The target is a putative bacterial endonuclease: MEHSTKPVLQQWWVYMLKCADSTFYTGVTTDLDRRLAEHNGDRAGKGARYTRARRPVELVWHEAGHDRSSALKREYQLKQLSRNEKRLLCIKG

The starting binder is a nanobody: ELQLVESGGGLVQAGGSLTVSCAASGREESFSNAGWSRQAPGKERELVAVIQYDGSIDYADTVKGRFTISRDNAKNTLYLQMNSLKPEDTAMYYCAAVKEGPPIHIYWGQGTQVTVSG

The two are predicted to dock like this:
Amino acid sequence: MEHSTKPVLQQWWVYMLKCADSTFYTGVTTDLDRRLAEHNGDRAGKGARYTRARRPVELVWHEAGHDRSSALKREYQLKQLSRNEKRLLCIKG
Amino acid sequence: ELQLVESGGGLVQAGGSLTVSCAASGREESFSNAGWSRQAPGKERELVAVIQYDGSIDYADTVKGRFTISRDNAKNTLYLQMNSLKPEDTAMYYCAAVKEGPPIHIYWGQGTQVTVSG
């Protein structure tokens, strides 16, 4: 029997942050911990302009199990939600 | 498929209490979060209480200490107990429930009117 080794597809997360001004930011990433650190300024020049102005930010929702295409489709759906709807999704720590 | 129907609204004097309820019907049982929002005339809809899938609860500052959200899973019913009511609490009260995806879907009821006089 031929041994078949297939590459592991890179896992993507879709995530939502609550900013200091109580607004929300949504995004996708391959490394959730790294991306949160970037948003909070732990890596110079790596965050996003929106969240830089609204630090600190808190991870309030995420979803694993995506490839790149499905993560982007999911992110688009999240961006269409109203603020009230995004608050309903939040997992509070 | 999921239908949310609020009931229990009415006229109440300031300082009084009222419980509104939201009955869910349909096959779907896997909701993550549920909550209550309200909309006063000329104002944006405001989320006042949320109960999360793990039972965690959060309230808007404007109602904290006066309102209590609860859920009866056996009856598929969400409640909002409102105490120490003020005229500023006058609004249409809507329940909401979240079905996690894909796709995410948020269900809203048609609302029940609460009017606080005095």
């Amino acid at each position: 029997m031929e041994h078949s080794t297939k590459p592991v597809l890179q896992q993507w997360w879709v995530y939502m942050l609550k900013c200091a001004d109580s607004t929300f930011y949504t995004g996708v990433t391959t490394d959730l911990d790294r991306r949160l650190a970037e948003h909070n300024g732990d890596r110079a020049g790596k965050g996003a302009r929106y969240t830089r102005a609204r630090r600190p930010v808190e991870l309030v929702w995420h979803e694993a199990g995506h490839d790149r295409s499905s993560a982007l489709k999911r992110e688009y759906q999240l961006k269409q939600l109203s603020r009230n709807e995004k608050r309903l999704l939040c997992i509070k720590g | 498929e999921l239908q949310l129907v609020e009931s229990g609204g009415g006229l109440v004097q300031a300082g009084g209490s009222l419980t509104v309820s939201c009955a869910a019907s349909g096959r779907e049982e896997s909701f993550s979060n549920a909550g209550w929002s309200r909309q006063a005339p000329g104002k944006e809809r405001e989320l006042v209480a949320v109960i999360q899938y793990d039972g965690s609860i959060d309230y808007a500052d404007t109602v904290k200490g006066r309102f209590t959200i609860s859920r009866d899973n056996a009856k598929n019913t969400l409640y909002l107990q409102m105490n120490s009511l003020k005229p500023e609490d006058t609004a249409m009260y809507y329940c909401a429930a979240v079905k996690e995806g894909p796709p995410i879907h948020i269900y809203w009821g048609q609302g029940t009117q609460v009017t606080v006089s005095g």

The site spans target strand residues Trp61 and Glu63, a largely helical stretch from Arg74 to Leu89, and the tail from Cys90 to Gly93. Numbering is sequential along each chain and follows no antibody scheme. All structures and effects on binding are computed, and none has been tested experimentally. Each trial mutates the best nanobody so far, called the template.

## Trial 1

What happens with arginine in place of Gln52 in CDR2, and isoleucine in place of both Glu100 and Pro102 in CDR3?

Result: The design ranks better and becomes the template. The starting nanobody has no reliable placement, but now Arg52 hydrogen-bonds to the backbone of target Cys90 and lies against Ile91 and Lys92. Both isoleucines only graze the target. Arginine's reach may help, though no mutation can take sole credit.

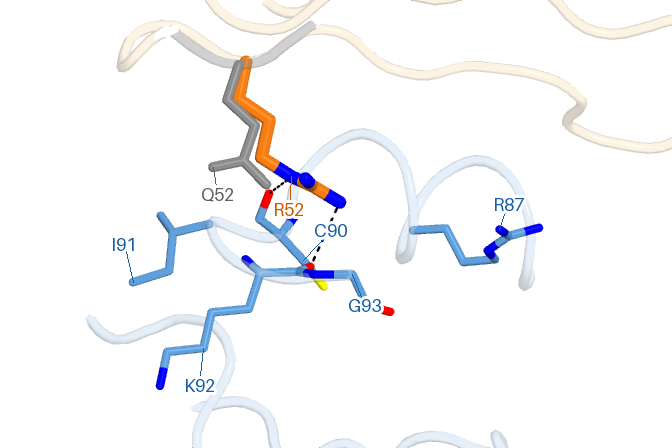
Arginine (orange) in place of Gln52 (gray), with target Arg87 and Cys90 to Gly93 in blue. The close-ups each come from a single predicted structure, whose polar contacts are dashed; only those that persist from model to model count as bonds in the text.

## Trial 2

How does asparagine fare in place of Arg52?

Result: Computed binding goes down, so arginine stays. The nanobody no longer docks convincingly, perhaps because the shorter, uncharged asparagine cannot reproduce arginine's hold on the target's tail.

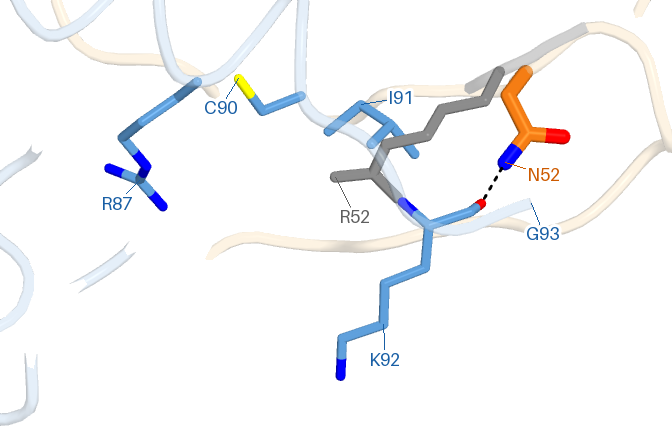
Asparagine in place of Arg52, with target Arg87 and Cys90 to Gly93.

## Trial 3

What does glycine in place of Asp58 do in CDR2?

Result: The mutation is predicted to be beneficial and is kept. Asp58 touches target Gly93 and hydrogen-bonds to its backbone, whereas glycine makes no lasting contact. Binder Ile106 also leaves target Leu81. Lost contacts hardly explain a gain, but removing a negative charge near the target's carboxyl end may relieve repulsion.

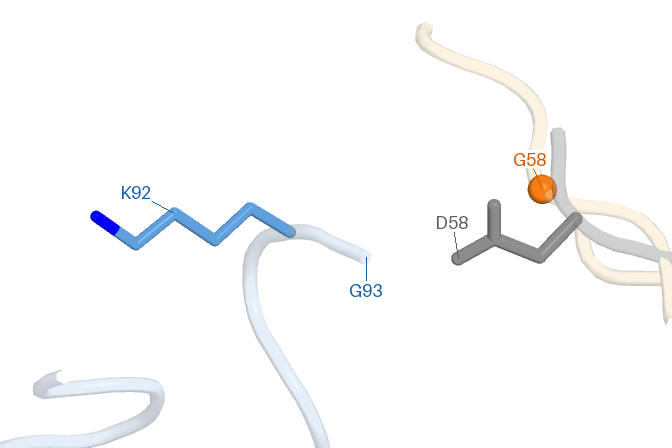
Glycine in place of Asp58, with target Lys92 and Gly93.

## Trial 4

What follows from isoleucine in place of Val98 in CDR3?

Result: This design ranks worse and is dropped. Valine rests on target Leu88. The larger isoleucine also reaches Leu89, as binder Ile100 now does. Extra hydrophobic contact usually helps, so the contacts leave this decline unexplained.

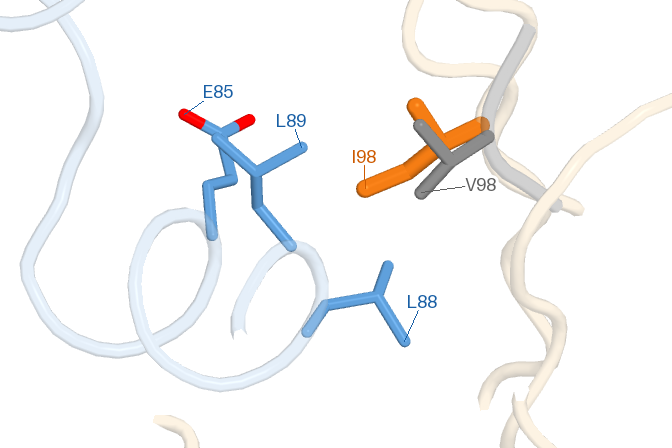
Isoleucine in place of Val98, with target Glu85, Leu88 and Leu89.

## Trial 5

What about proline in place of Arg52, with methionine in place of Ile104 in CDR3?

Result: Computed binding falls sharply, and the template stands. There, Ile104 sits against target Arg74 and Gln77, its backbone hydrogen-bonded to Gln77. The variant has no dependable placement. Proline cannot donate Arg52's hydrogen bonds to target Cys90 and Gly93, and flexible methionine may fit less snugly.

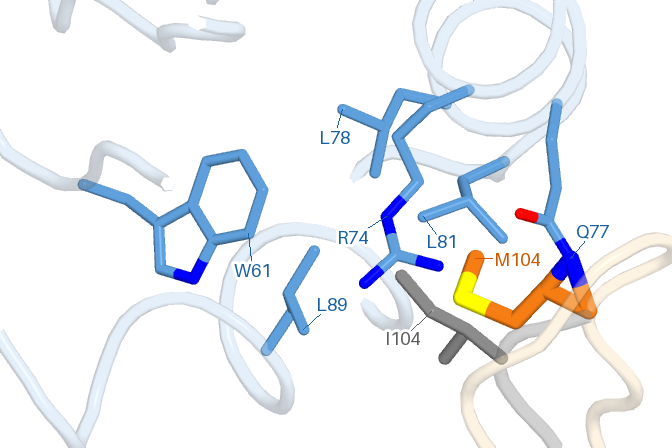
Methionine in place of Ile104, with target residues including Arg74, Gln77 and Leu78.

## Trial 6

How does CDR3 respond to glutamate in place of Ile102 and serine in place of Ile104?

Result: The pair ranks far worse and is discarded. Docking becomes uncertain. Ile102 only brushes target Arg74, while Ile104 presses against it. Although glutamate could attract arginine, this patch may prefer nonpolar groups along arginine's hydrocarbon stem.

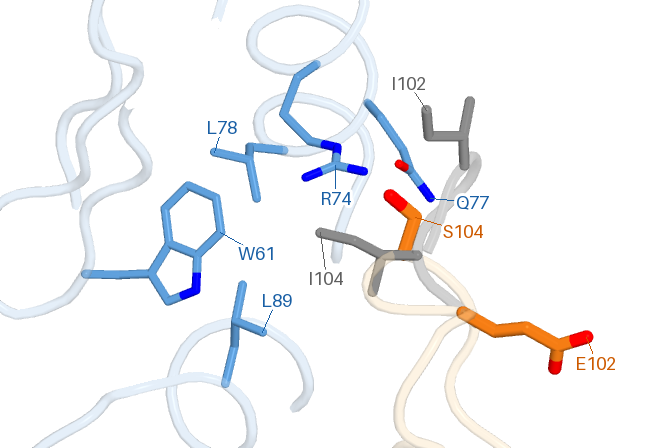
Serine in place of Ile104 and glutamate in place of Ile102, overlaid on the template's pose, with target Arg74, Gln77 and Leu78.

## Trial 7

What does valine in place of Ile106 do in CDR3?

Result: It is predicted to be neutral, leaving the template unchanged. Either side chain rests against target Glu85, suggesting that isoleucine's extra carbon is dispensable. Other contacts shift, with binder Ile104 trading its packing against target Gln77 for Trp61.

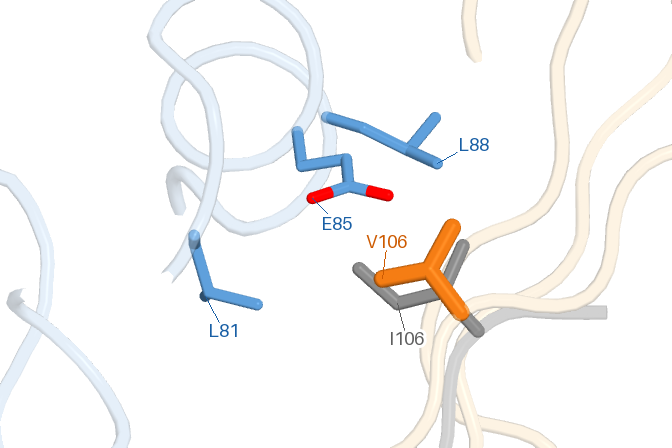
Valine in place of Ile106, with target Leu81, Glu85 and Leu88.

## Trial 8

What happens with aspartate in place of both Val98 and Ile104, plus asparagine in place of Ile100?

Result: Computed binding drops steeply, and none is kept. No credible complex forms. Val98 normally covers target Leu88, Ile100 skims Trp61, Glu63 and Leu89, and Ile104 meets Arg74 and Gln77. Burying polar groups on the greasy parts of this surface probably costs too much hydration.

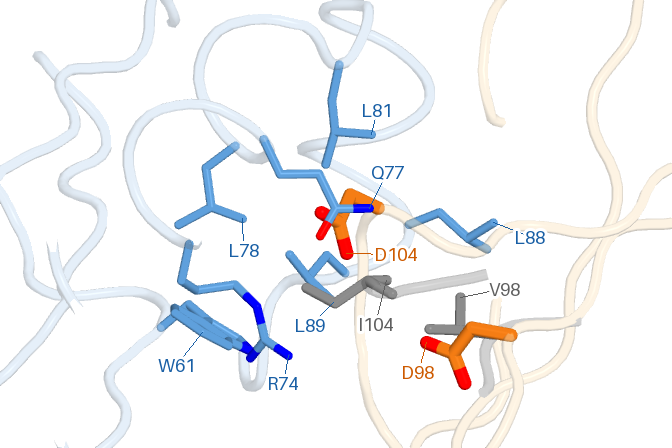
Aspartate in place of Ile104 and Val98, overlaid on the template's pose, with target Arg74, Gln77, Leu88 and Leu89.

## Trial 9

How do tyrosine in place of Ser32 in CDR1 and isoleucine in place of Pro103 in CDR3 fare?

Result: Computed binding goes up, and both join the template. Ser32 has no consistent partner, but tyrosine hydrogen-bonds to target Trp61 and lays its ring against Trp61 and Leu89. Ile103, like proline, makes only glancing contact, yet neighboring Ile102 gains backbone hydrogen bonds to target Arg74 and Gln77. Aromatic packing, a relaxed loop or both could be responsible.

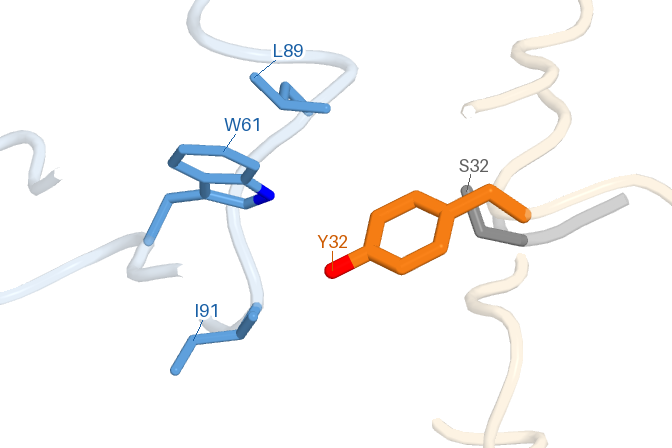
Tyrosine in place of Ser32, with target Trp61, Leu89 and Ile91.

## Trial 10

What comes of tryptophan in place of Ala34 in CDR1 and tyrosine in place of Ile104?

Result: The pair is predicted to be strongly deleterious and is set aside. In the template, Ala34 grazes target Leu88 and Ile104 nestles against Arg74 and Leu78. The variant cannot be placed reliably, possibly because large rings crowd these spaces.

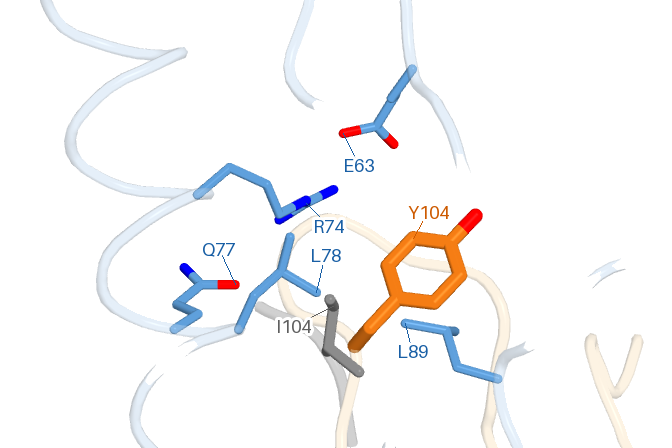
Tyrosine in place of Ile104, overlaid on the template's pose, with target Arg74, Gln77 and Leu78.

## Trial 11

What does isoleucine in place of Asn33 do in CDR1?

Result: It ranks worse, so asparagine remains. Asn33 hydrogen-bonds to the backbone of target Leu88, Leu89 and Cys90, whereas isoleucine merely leans on Leu89. Binder Arg52 also loses its bond to target Gly93. New packing by binder Ala96 and Trp108 against target Leu88 apparently cannot compensate.

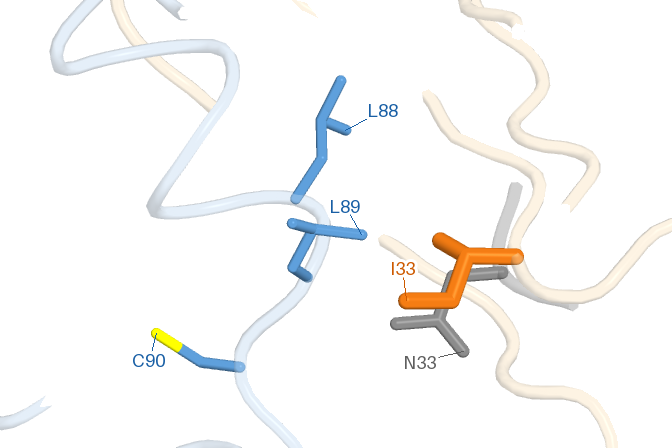
Isoleucine in place of Asn33, with target Leu88, Leu89 and Cys90.

## Trial 12

What about isoleucine in place of Tyr32 and serine in place of Arg52?

Result: Computed binding goes down, and neither is retained. Ile32 loses target Trp61 and scarcely reaches Leu89. Ser52 still touches target Ile91 but gives up the hydrogen bonds to the tail. Both replacements seem too short, despite added packing elsewhere.

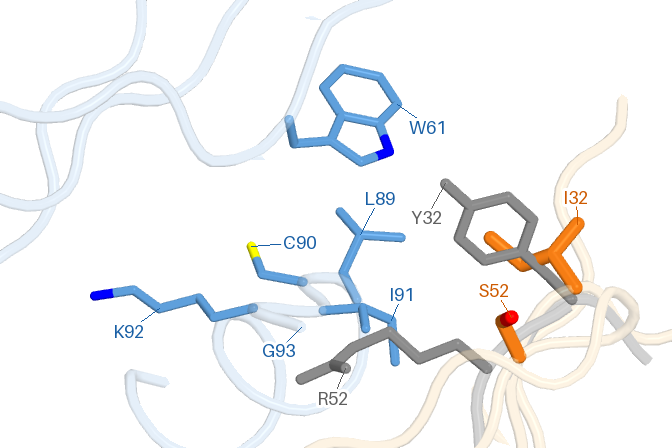
Serine in place of Arg52 and isoleucine in place of Tyr32, with target Trp61 and Leu89 to Gly93.

## Trial 13

How do methionine in place of Asn33, serine in place of Gly58 and valine in place of Ile106 combine?

Result: They rank far worse, and the template holds. No clear binding arrangement emerges. Valine alone is predicted neutral in trial 7, and Gly58 only skims target Gly93. Losing Asn33's bonds to the target backbone is therefore a plausible cause, though not isolated here.

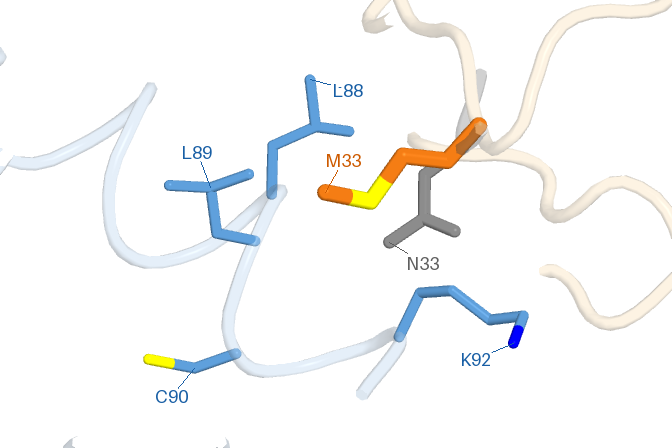
Methionine in place of Asn33, with target Leu88, Leu89, Cys90 and Lys92.

## Trial 14

What happens in CDR3 with valine in place of Ala96, threonine in place of Ile104 and histidine in place of Ile106?

Result: Computed binding goes far down, so all are dropped. The nanobody's position becomes uncertain. Polar replacements may weaken Ile104's packing against target Arg74 and Leu78, and Ile106's against target Leu81 and Glu85. Valine might also crowd target Leu88, which Ala96 just reaches.

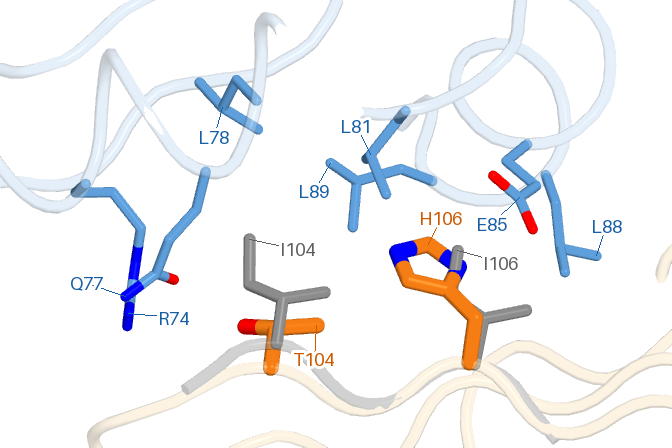
Threonine in place of Ile104 and histidine in place of Ile106, overlaid on the template's pose, with target Arg74, Leu78, Leu81 and Glu85.

## Trial 15

What follows from isoleucine in place of Val98 and valine in place of Ile106?

Result: The design ranks better and becomes the template. Position 98 extends from target Leu88 to Leu89, position 106 keeps Glu85 but releases Leu81, and binder Ile100 settles against target Trp61. Separately, on an earlier template, these mutations rank worse and about the same, respectively. Shrinking one side chain may make room for the other, or trial 9's mutations may have altered the fit.

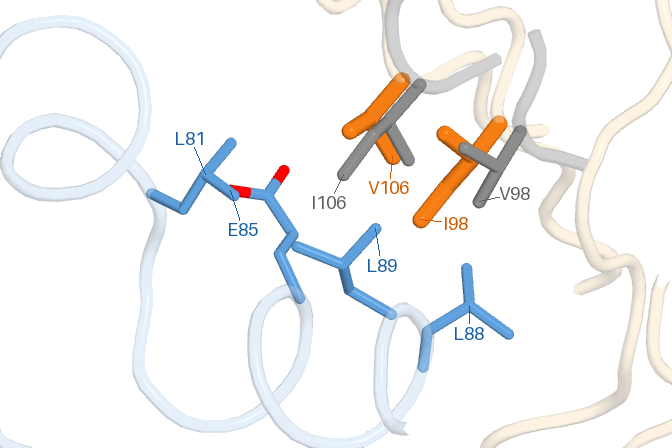
Valine in place of Ile106 and isoleucine in place of Val98, with target Leu81, Glu85, Leu88 and Leu89.

## Trial 16

What about tryptophan in place of Gly35 in CDR1, with methionine in place of Ala96 and leucine in place of Ala97 in CDR3?

Result: The set is predicted to be highly deleterious and is not adopted. The original small residues all lightly touch target Leu88. The variant lacks a convincing placement, suggesting that added bulk obstructs that leucine or disturbs the nanobody's core.

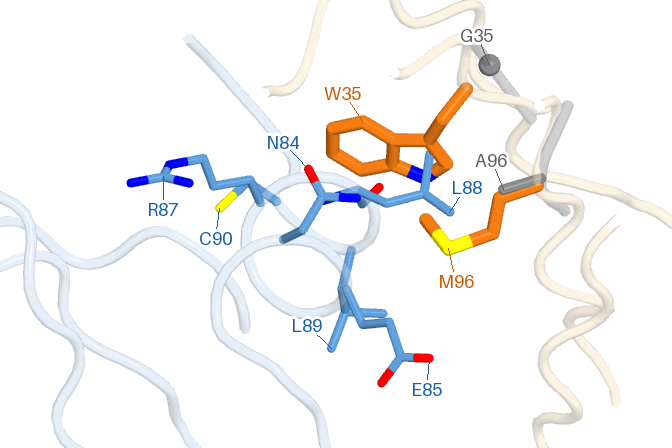
Tryptophan in place of Gly35 and methionine in place of Ala96, overlaid on the template's pose, with target Asn84, Glu85 and Arg87 to Cys90.

## Trial 17

How do glutamate in place of Tyr32 and methionine in place of Ala97 fare?

Result: The variant ranks far worse and is discarded. Position 32 loses target Trp61 and Leu89, and position 97 its faint contact with Leu88. Binder Asn33 loses hydrogen bonds to target Leu88 and Leu89, as does binder Ser37 to target Asn84. A charge probably suits tyrosine's hydrophobic patch poorly, though methionine may contribute.

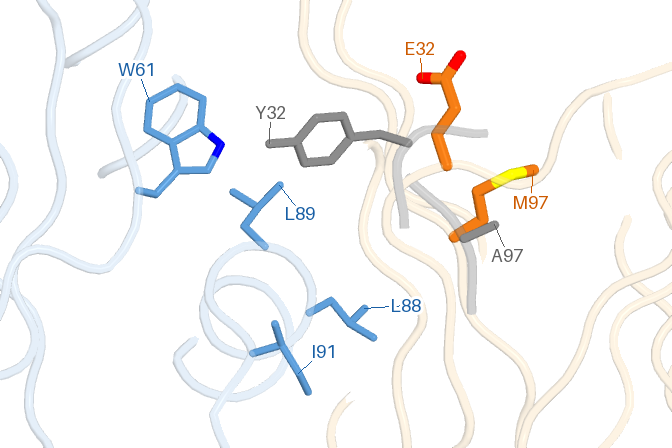
Glutamate in place of Tyr32 and methionine in place of Ala97, with target Trp61, Leu88, Leu89 and Ile91.

## Trial 18

What comes of glutamate in place of Arg52, methionine in place of Ala96 and asparagine in place of Ile102?

Result: Computed binding declines steeply, and the template stays. Docking is unreliable. Glutamate cannot donate arginine's hydrogen bonds to the target's tail and may be repelled by its carboxyl end. Methionine could crowd target Leu88, while asparagine could unsettle the loop's backbone bonds to target Arg74 and Gln77.

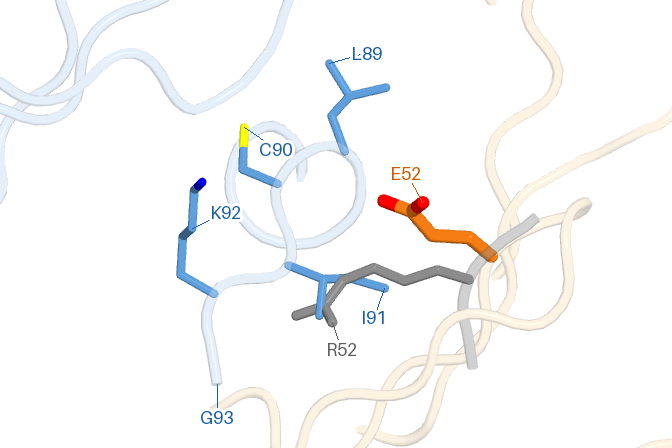
Glutamate in place of Arg52, with target Leu89 to Gly93.

## The design and its lessons

The overall best design comes from trial 15 and ranks far better than the start: ELQLVESGGGLVQAGGSLTVSCAASGREESFYNAGWSRQAPGKERELVAVIRYDGSIGYADTVKGRFTISRDNAKNTLYLQMNSLKPEDTAMYYCAAIKIGIIIHVYWGQGTQVTVSG

It carries the new residues Tyr32, Arg52, Gly58, Ile98, Ile100, Ile102, Ile103 and Val106, and its interface is confidently predicted.

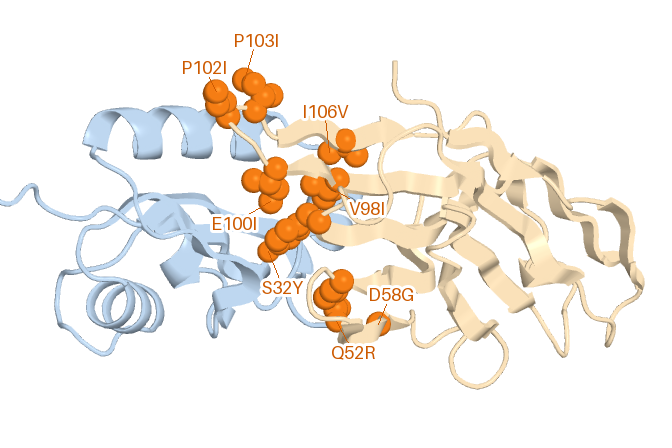
The final complex, with the target pale blue, the binder pale orange and side chains that differ from the start as orange spheres.

The predictions favor hydrogen-bond donors facing the target backbone from Leu88 to Gly93: a compact asparagine at binder position 33 and a long arginine at 52. They also favor tyrosine at 32, against target Trp61 and Leu89.

In CDR3, they favor branched nonpolar side chains: Ile98 on target Leu88 and Leu89 (paired with Val106 on target Glu85), Ile100 on target Trp61, and Ile104 on target Arg74 and Leu78. The loop's backbone bonds to target Arg74 and Gln77. Framework contacts, untested by mutation, complete the interface: binder Glu44 forms a salt bridge with target Arg83, binder Ser37, Arg45 and Leu47 meet target Asn84, and binder Trp108 meets target Glu85.

The predictions disfavor shortening Arg52, making position 33 nonpolar or keeping aspartate at 58. Judging only from combined mutations, they also argue against polar replacements at 98 and 104, and against bulk at 34, 35, 96 and 97, where small residues appear to leave room for target Leu88.